Recognition of Arabidopsis MIRO3 by a nanobody

The surface that this nanobody covers on mitochondrial Rho GTPase 3 (MIRO3) of Arabidopsis thaliana consists of a helix, part of a strand and neighbouring loops, with charged and nonpolar side chains side by side. All structures and outcomes here are computed, not measured.

Target sequence: RKVVQCFVFGPKNAGKSALLNQFIGRSYDDDSNNNNGSTDEHYAVNMVKEPGVISDTDKTLVLKEVRIKDDGFMLSKEALAACDVAIFIYDSSDEYSWNRAVDMLAEVATIAKDSGYVFPCLMVAAKTDLDPFPVAIQESTRVTQDIGIDAPIPISSKLGDVSNLFRKILTAAEN

Starting nanobody: QLQLQESGPGLVKPSETLSLTCTVSGGSITSSSYYWGWIRQPPGKGLEWIGHIWYSGRTYYNPSLKSRVTISVDTSKNQFSLKLSSVTAADTAVYYCAREGIFGDYFDYRGQGTLVTVSS

In silico complex, binder last:
């Protein structure tokens, strides 16, 4: 697979825009002045090289932030047809952020099941450089085990933490 | 055509509990796709989110208010309610009930609003 479509969910201020900006910033400042790596709303496109791979085949990763359009709920069965991986970002210091991300995961999973789509879902714990909300580790462990997904992937403002997330997204899409 | 209508007293004394009800018509409050919530606008200030409730009964409150806020739902009446305890003059505002999509950052339906004044 050459192109991976990753849908990015999460409540306001969880770090969705920061993640997309970091992804674009590595590619946006180059000679790419067209719409591929540009400011097209809530999309980030970049090529990702897998560590330890000798092949010269790069993968294109598209991060797509889900948005509301018009008067309605934008997430439809048709929109999910393009999803290869869904990630759900929450602010690890904010219990409201966590609870809302869990609600989003539950709804996406329901829509996908009703539509016959199968794609991996990953939880992403953002802002791990801050203190986690009380019971954060117990709650995230319990919920992810109950749902049958991996423990949340931590990221912070450090560049290394974000690169690890991109690699895990690509690995999930391969399976 | 979904409609939301606030009801409740317009005057509340300091230290008492502000209580409002939102009646929903033209749609059901049991959908998993929506939160049902309360926002307010103090005089001369911007909108402030108070909190919302999901069909499951799970509630989410503004951290600055959460010690005083209770939001509840009555599915048999297709209504949801706000209680804000221990009010002060700072709680004087226009209060709106609203529907919010769980993926969205905005309210797609809002009531007309009701002014609640906290005054002795």

Residues are numbered sequentially along each chain, not by an antibody scheme. Initially, the binder's CDR1 and CDR2 loops lie along the target helix from Y96 to E107, while CDR3 also reaches target F9, K12 and I68. Each mutant is made from, and compared with, the best design so far, called the reference.

1. Y35E and R58N alter two partners of target D103: the tyrosine hydrogen-bonds to it and rests on target R100, and the arginine forms a salt bridge with it. Given these mutations, the mutant is expected to bind less well than the reference, which stands. No reliable pose emerges. Removing both partners and placing an acid near D103 is a plausible cause.

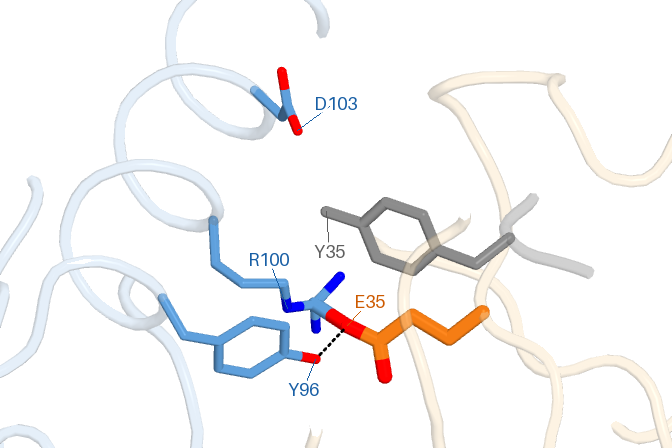
Y35E beside target Y96, R100 and D103, with the old side chain gray, the new one orange and target residues blue. Each close-up shows one of several predicted models, with close polar atoms joined by dashes; the text goes by what most predictions agree on, which may be fewer bonds.

2. H52Y, W54N and F103M replace residues that touch, respectively, target Y96, target D103, and a largely nonpolar target patch of F9, L75, M104, E107 and V108. With these in place, predicted binding is about the same, and the reference is retained. The mutant cannot be placed with confidence, so contacts offer no explanation.

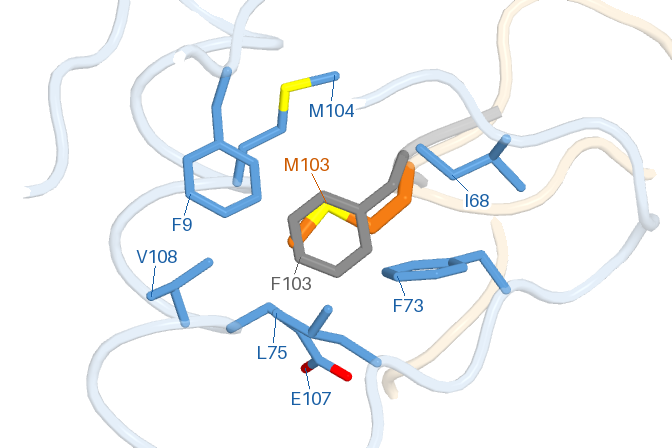
F103M among target F9, I68, F73, L75, M104, E107 and V108.

3. T30S, S32G and G101T come together. Binder T30 has no stable contact, S32 hydrogen-bonds to target E107, and G101 grazes target R100. The set counts as a predicted gain and becomes the reference. Binder T101 now lies against target I68, while G32 only brushes E107. Added nonpolar contact may be responsible, although binder W49 and H52 leave target Y96 and binder E100 loses its salt bridge to R100.

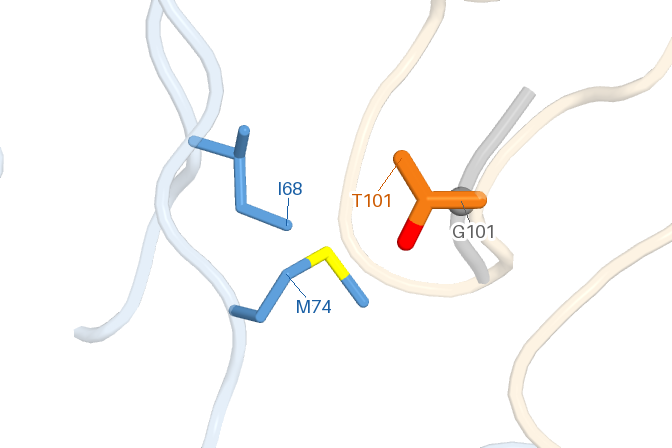
G101T with target I68 and M74.

4. T101V and G104N change the threonine on target I68 and a glycine whose backbone hydrogen-bonds to target R100. The computed effect on binding is a slight improvement, and both are kept. Both new side chains meet I68, the backbone bond disappears, and binder Y60 gains contact with target D103. Fuller burial of the hydrophobic I68 may just outweigh the lost bond.

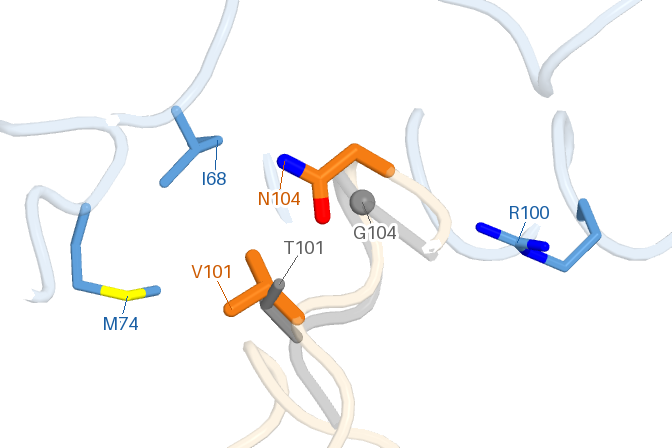
G104N and T101V with target I68, M74 and R100.

5. F103W enlarges the ring on the target's nonpolar patch, and Y106R replaces a tyrosine resting on target D70. After these mutations, the binder is predicted to hold the target more loosely, and the reference stands. Binder W103 keeps the same neighbours, R106 only skims target K69, and Y60 loses its hold on target N99. The contacts do not settle which mutation is responsible.

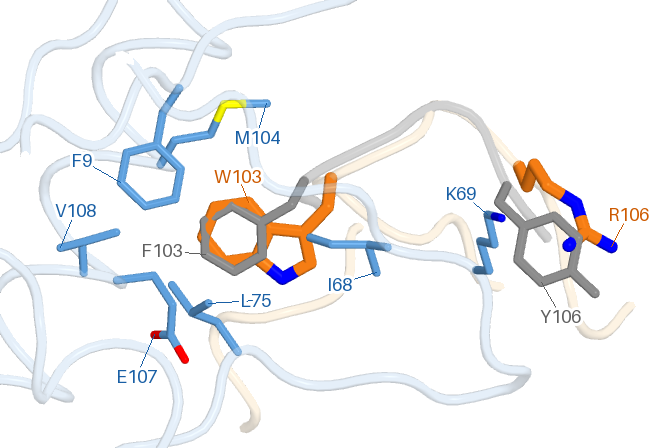
F103W and Y106R with target F9, I68, K69, L75 and M104.

6. V101A shortens the side chain on target I68. I102W enlarges one that lies on target M104 and E107, with its backbone bonded to target R100. Following these mutations, the complex shows greatly impaired binding in the model, and neither is kept. No dependable pose is found. The indole may be too bulky beside the helix, and alanine offers I68 little surface.

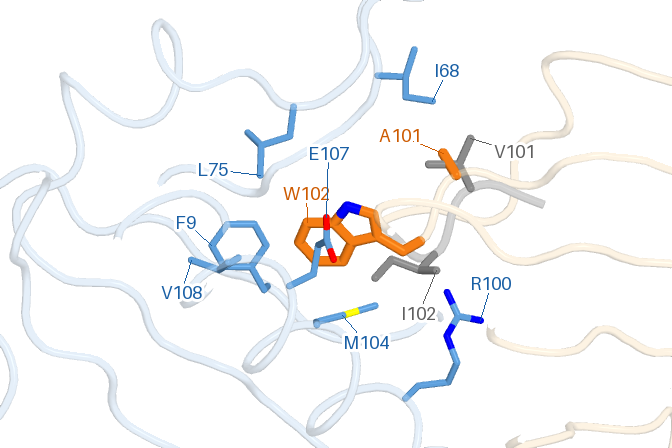
I102W and V101A with target I68, R100, M104 and E107.

7. V101T, Y106W and Y109S affect a valine on target I68, a tyrosine on target D70 and a tyrosine without a lasting contact. Given these changes, the mutant is expected, with some doubt, to fall short of the reference, and is set aside. Binder T101 and W106 scarcely reach I68, and Y34 leaves target M74. Looser packing against this target loop could account for a loss.

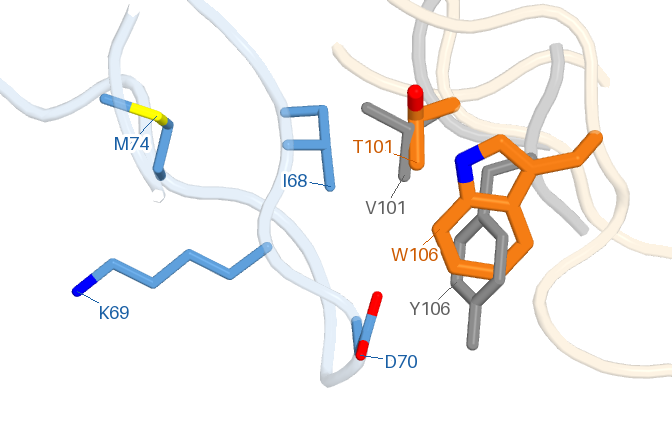
V101T and Y106W with target I68, K69, D70 and M74.

8. V101T and Y109S recur, now with F103W. Binder V101 touches target I68, F103 covers the nonpolar patch, and Y109 has no regular partner. With these in place, modelled binding is stronger, and the mutant becomes the reference. Binder W103 trades I68 for target F73, which T101 also grazes. The broad indole may suit the patch in this setting, but each mutation has also appeared in a rejected mutant, so none earns sole credit.

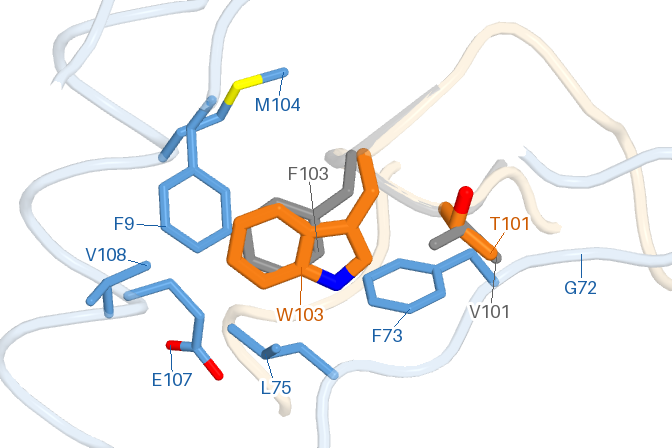
F103W and V101T with target F9, F73, L75, M104 and V108.

9. R58V removes an arginine that hydrogen-bonds to target N99 and forms a salt bridge with target D103. It rates as a large predicted loss, and the arginine stays. The mutant has no well-defined pose. Because the mutation is made alone, the loss belongs to this position, probably because a short, nonpolar valine supplies neither the charge nor the hydrogen bonds.

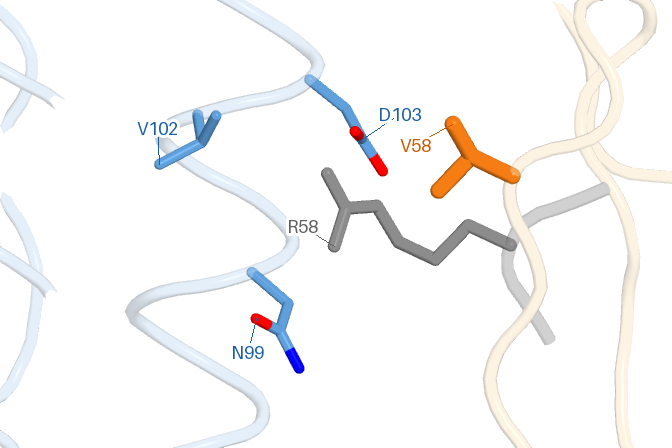
R58V with target N99, V102 and D103.

10. I102M, N104E and D105E lengthen three CDR3 side chains. The isoleucine lies on target M104 and E107, the asparagine on target I68, and the aspartate pairs with target R100. The predicted effect is slightly better binding, and all three carry forward. Binder M102 adds contact with target D103, and E104 reaches target R67 and bonds to the I68 backbone. Binder E105 keeps the salt bridge while extending to target P11 and the backbone of K12, and E100 pairs with R100 again. Longer acidic side chains appear to suit this basic region.

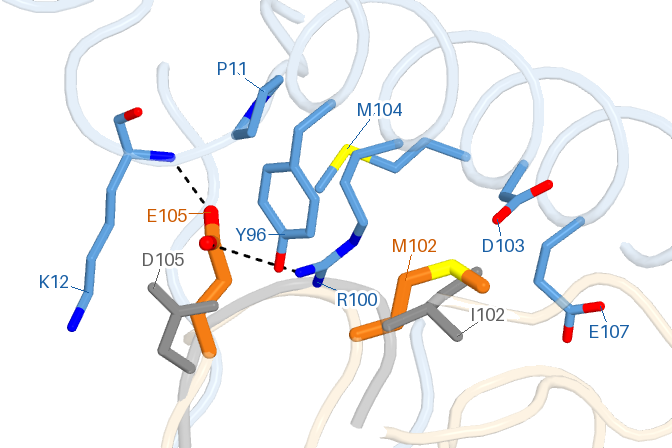
I102M and D105E with target P11, K12, R100, D103, M104 and E107.

11. H52Q, R58L, R99F and E105M are combined. Binder H52 lightly touches target Y96 and R100, and binder R99 has no stable contact. Binder R58 and E105 form salt bridges with target D103 and R100, respectively. After these mutations, the predicted grip is far looser, and the reference stands. The binder adopts a different pose, with its L58 just brushing the helix and its M105 on target K113. Losing both charge pairs probably unseats it.

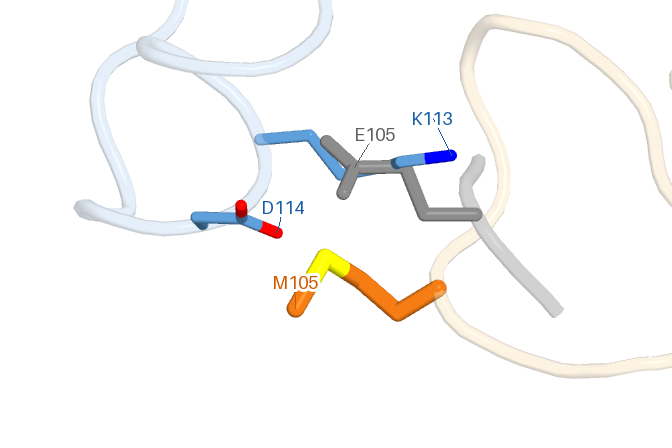
E105M with target K113 and D114, the old binder superposed on the new pose.

12. S31M, Y34L, W54L, R99M and E104Y span all three loops. Binder S31 and Y34 graze target M74, W54 rests on target D103 and A106, R99 lacks a steady partner, and E104 meets target R67 and I68. Following these mutations, computed binding is impaired, and none is kept. Binder M31, L34 and M99 gather on target F73, and Y104 bonds to the backbone of target I68 and K69. However, binder Y35 and R58 lose hydrogen bonds to target R100 and N99, and L54 hardly reaches D103. The gains on the loop seem not to repay the losses on the helix.

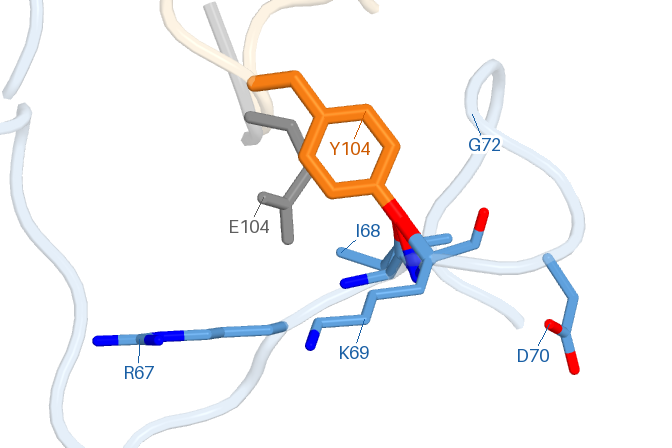
E104Y with target R67, I68, K69, D70 and G72.

13. G37S, S67N, T101K, M102I and Y106E are made together. The first two sites have no lasting target contact. Binder T101 skims target R100, M102 lies along the helix, and Y106 bonds to the backbone of target D70. Given this set, the mutant is expected to surpass the reference slightly, and replaces it. Binder K101 forms a salt bridge with target D71, I102 retains target R100 and M104, and binder S37, N67 and E106 make no steady contact. Binder W49 and H52 return to target Y96. The new charge pair may help, though it is not tested alone.

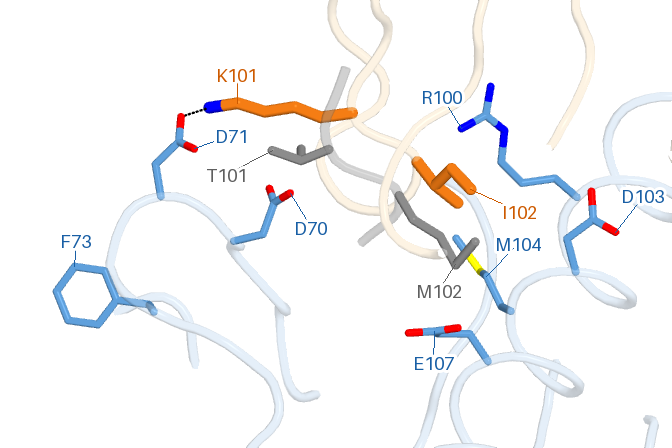
M102I and T101K with target D70, D71, R100 and M104.

14. K101R changes the partner of target D71, and W103Y the ring on target F9, I68, M104, E107 and V108. With both in place, predicted binding is weaker, and the reference stands. Binder R101 lies on target F73 without the salt bridge, while Y103 gains target L75 but loses E107 and V108. Either the lost charge pair or a hydroxyl in nonpolar surroundings could be the cost.

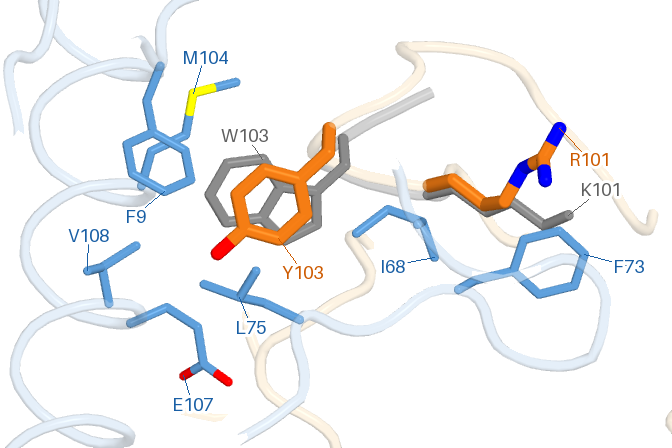
W103Y and K101R with target F9, I68, F73, L75, M104 and V108.

15. W54K replaces a tryptophan resting on target D103 and A106. It counts as a predicted gain and is kept. Binder K54 forms a salt bridge with target E107, to which binder S33 and W103 now hydrogen-bond, and binder E105 regains its bridge to target R100. This acidic stretch of helix is probably better matched by a flexible cation than by an aromatic ring.

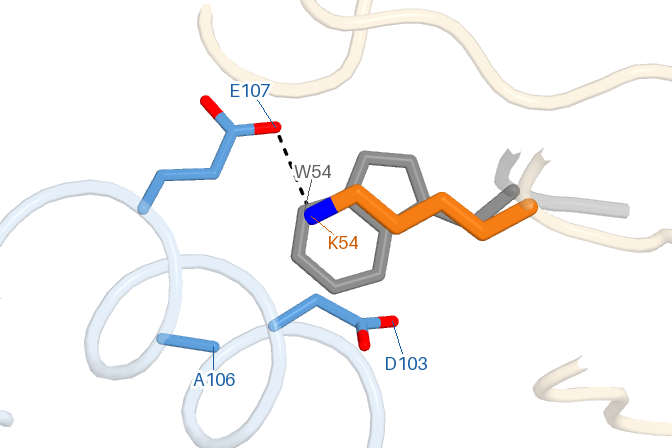
W54K with target D103, A106 and E107.

Mutant 15 is the best design overall, with a confidently modelled interface and predicted binding far better than at the start. It carries T30S, S32G, G37S, W54K, S67N, G101K, F103W, G104E, D105E, Y106E and Y109S.

Final nanobody: QLQLQESGPGLVKPSETLSLTCTVSGGSISSGSYYWSWIRQPPGKGLEWIGHIKYSGRTYYNPSLKNRVTISVDTSKNQFSLKLSSVTAADTAVYYCAREKIWEEEFDSRGQGTLVTVSS

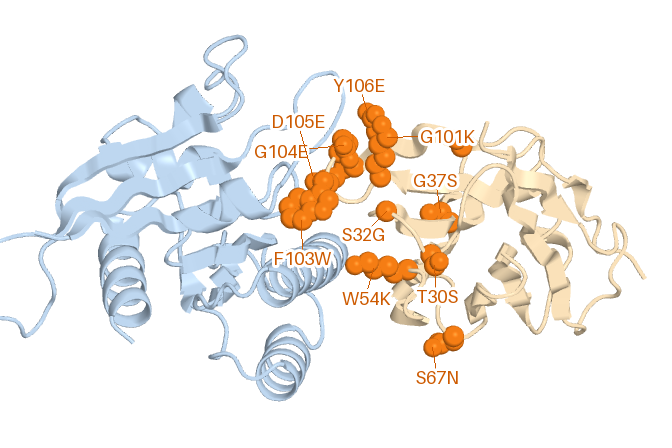
The final complex, with the target pale blue, the binder pale orange and side chains that differ from the start as orange spheres.

The predictions favor a binder that complements the charges of the target helix. The clearest evidence, from single mutations, supports arginine at binder position 58 for target D103 and N99, and lysine at 54 for target E107. Glutamates at binder 100 and 105 answer target R100, while binder Y35, W49, H52 and Y60 lay their rings along the helix.

In CDR3, the favored designs have a large hydrophobic residue at 103, finally tryptophan, over target F9, F73, M104 and V108. They also have isoleucine or methionine at 102, glutamate at 104 against target I68, and lysine at 101, although its bridge to target D71 is not among the final contacts. These preferences come from combined mutations and are less certain.

The predictions chiefly disfavor trading binder R58 for an uncharged residue. More tentatively, they argue against an acid at binder 35, a bulky ring at 102, removal of the acid at 105, and extra contact with the target loop at the expense of hydrogen bonds to the helix.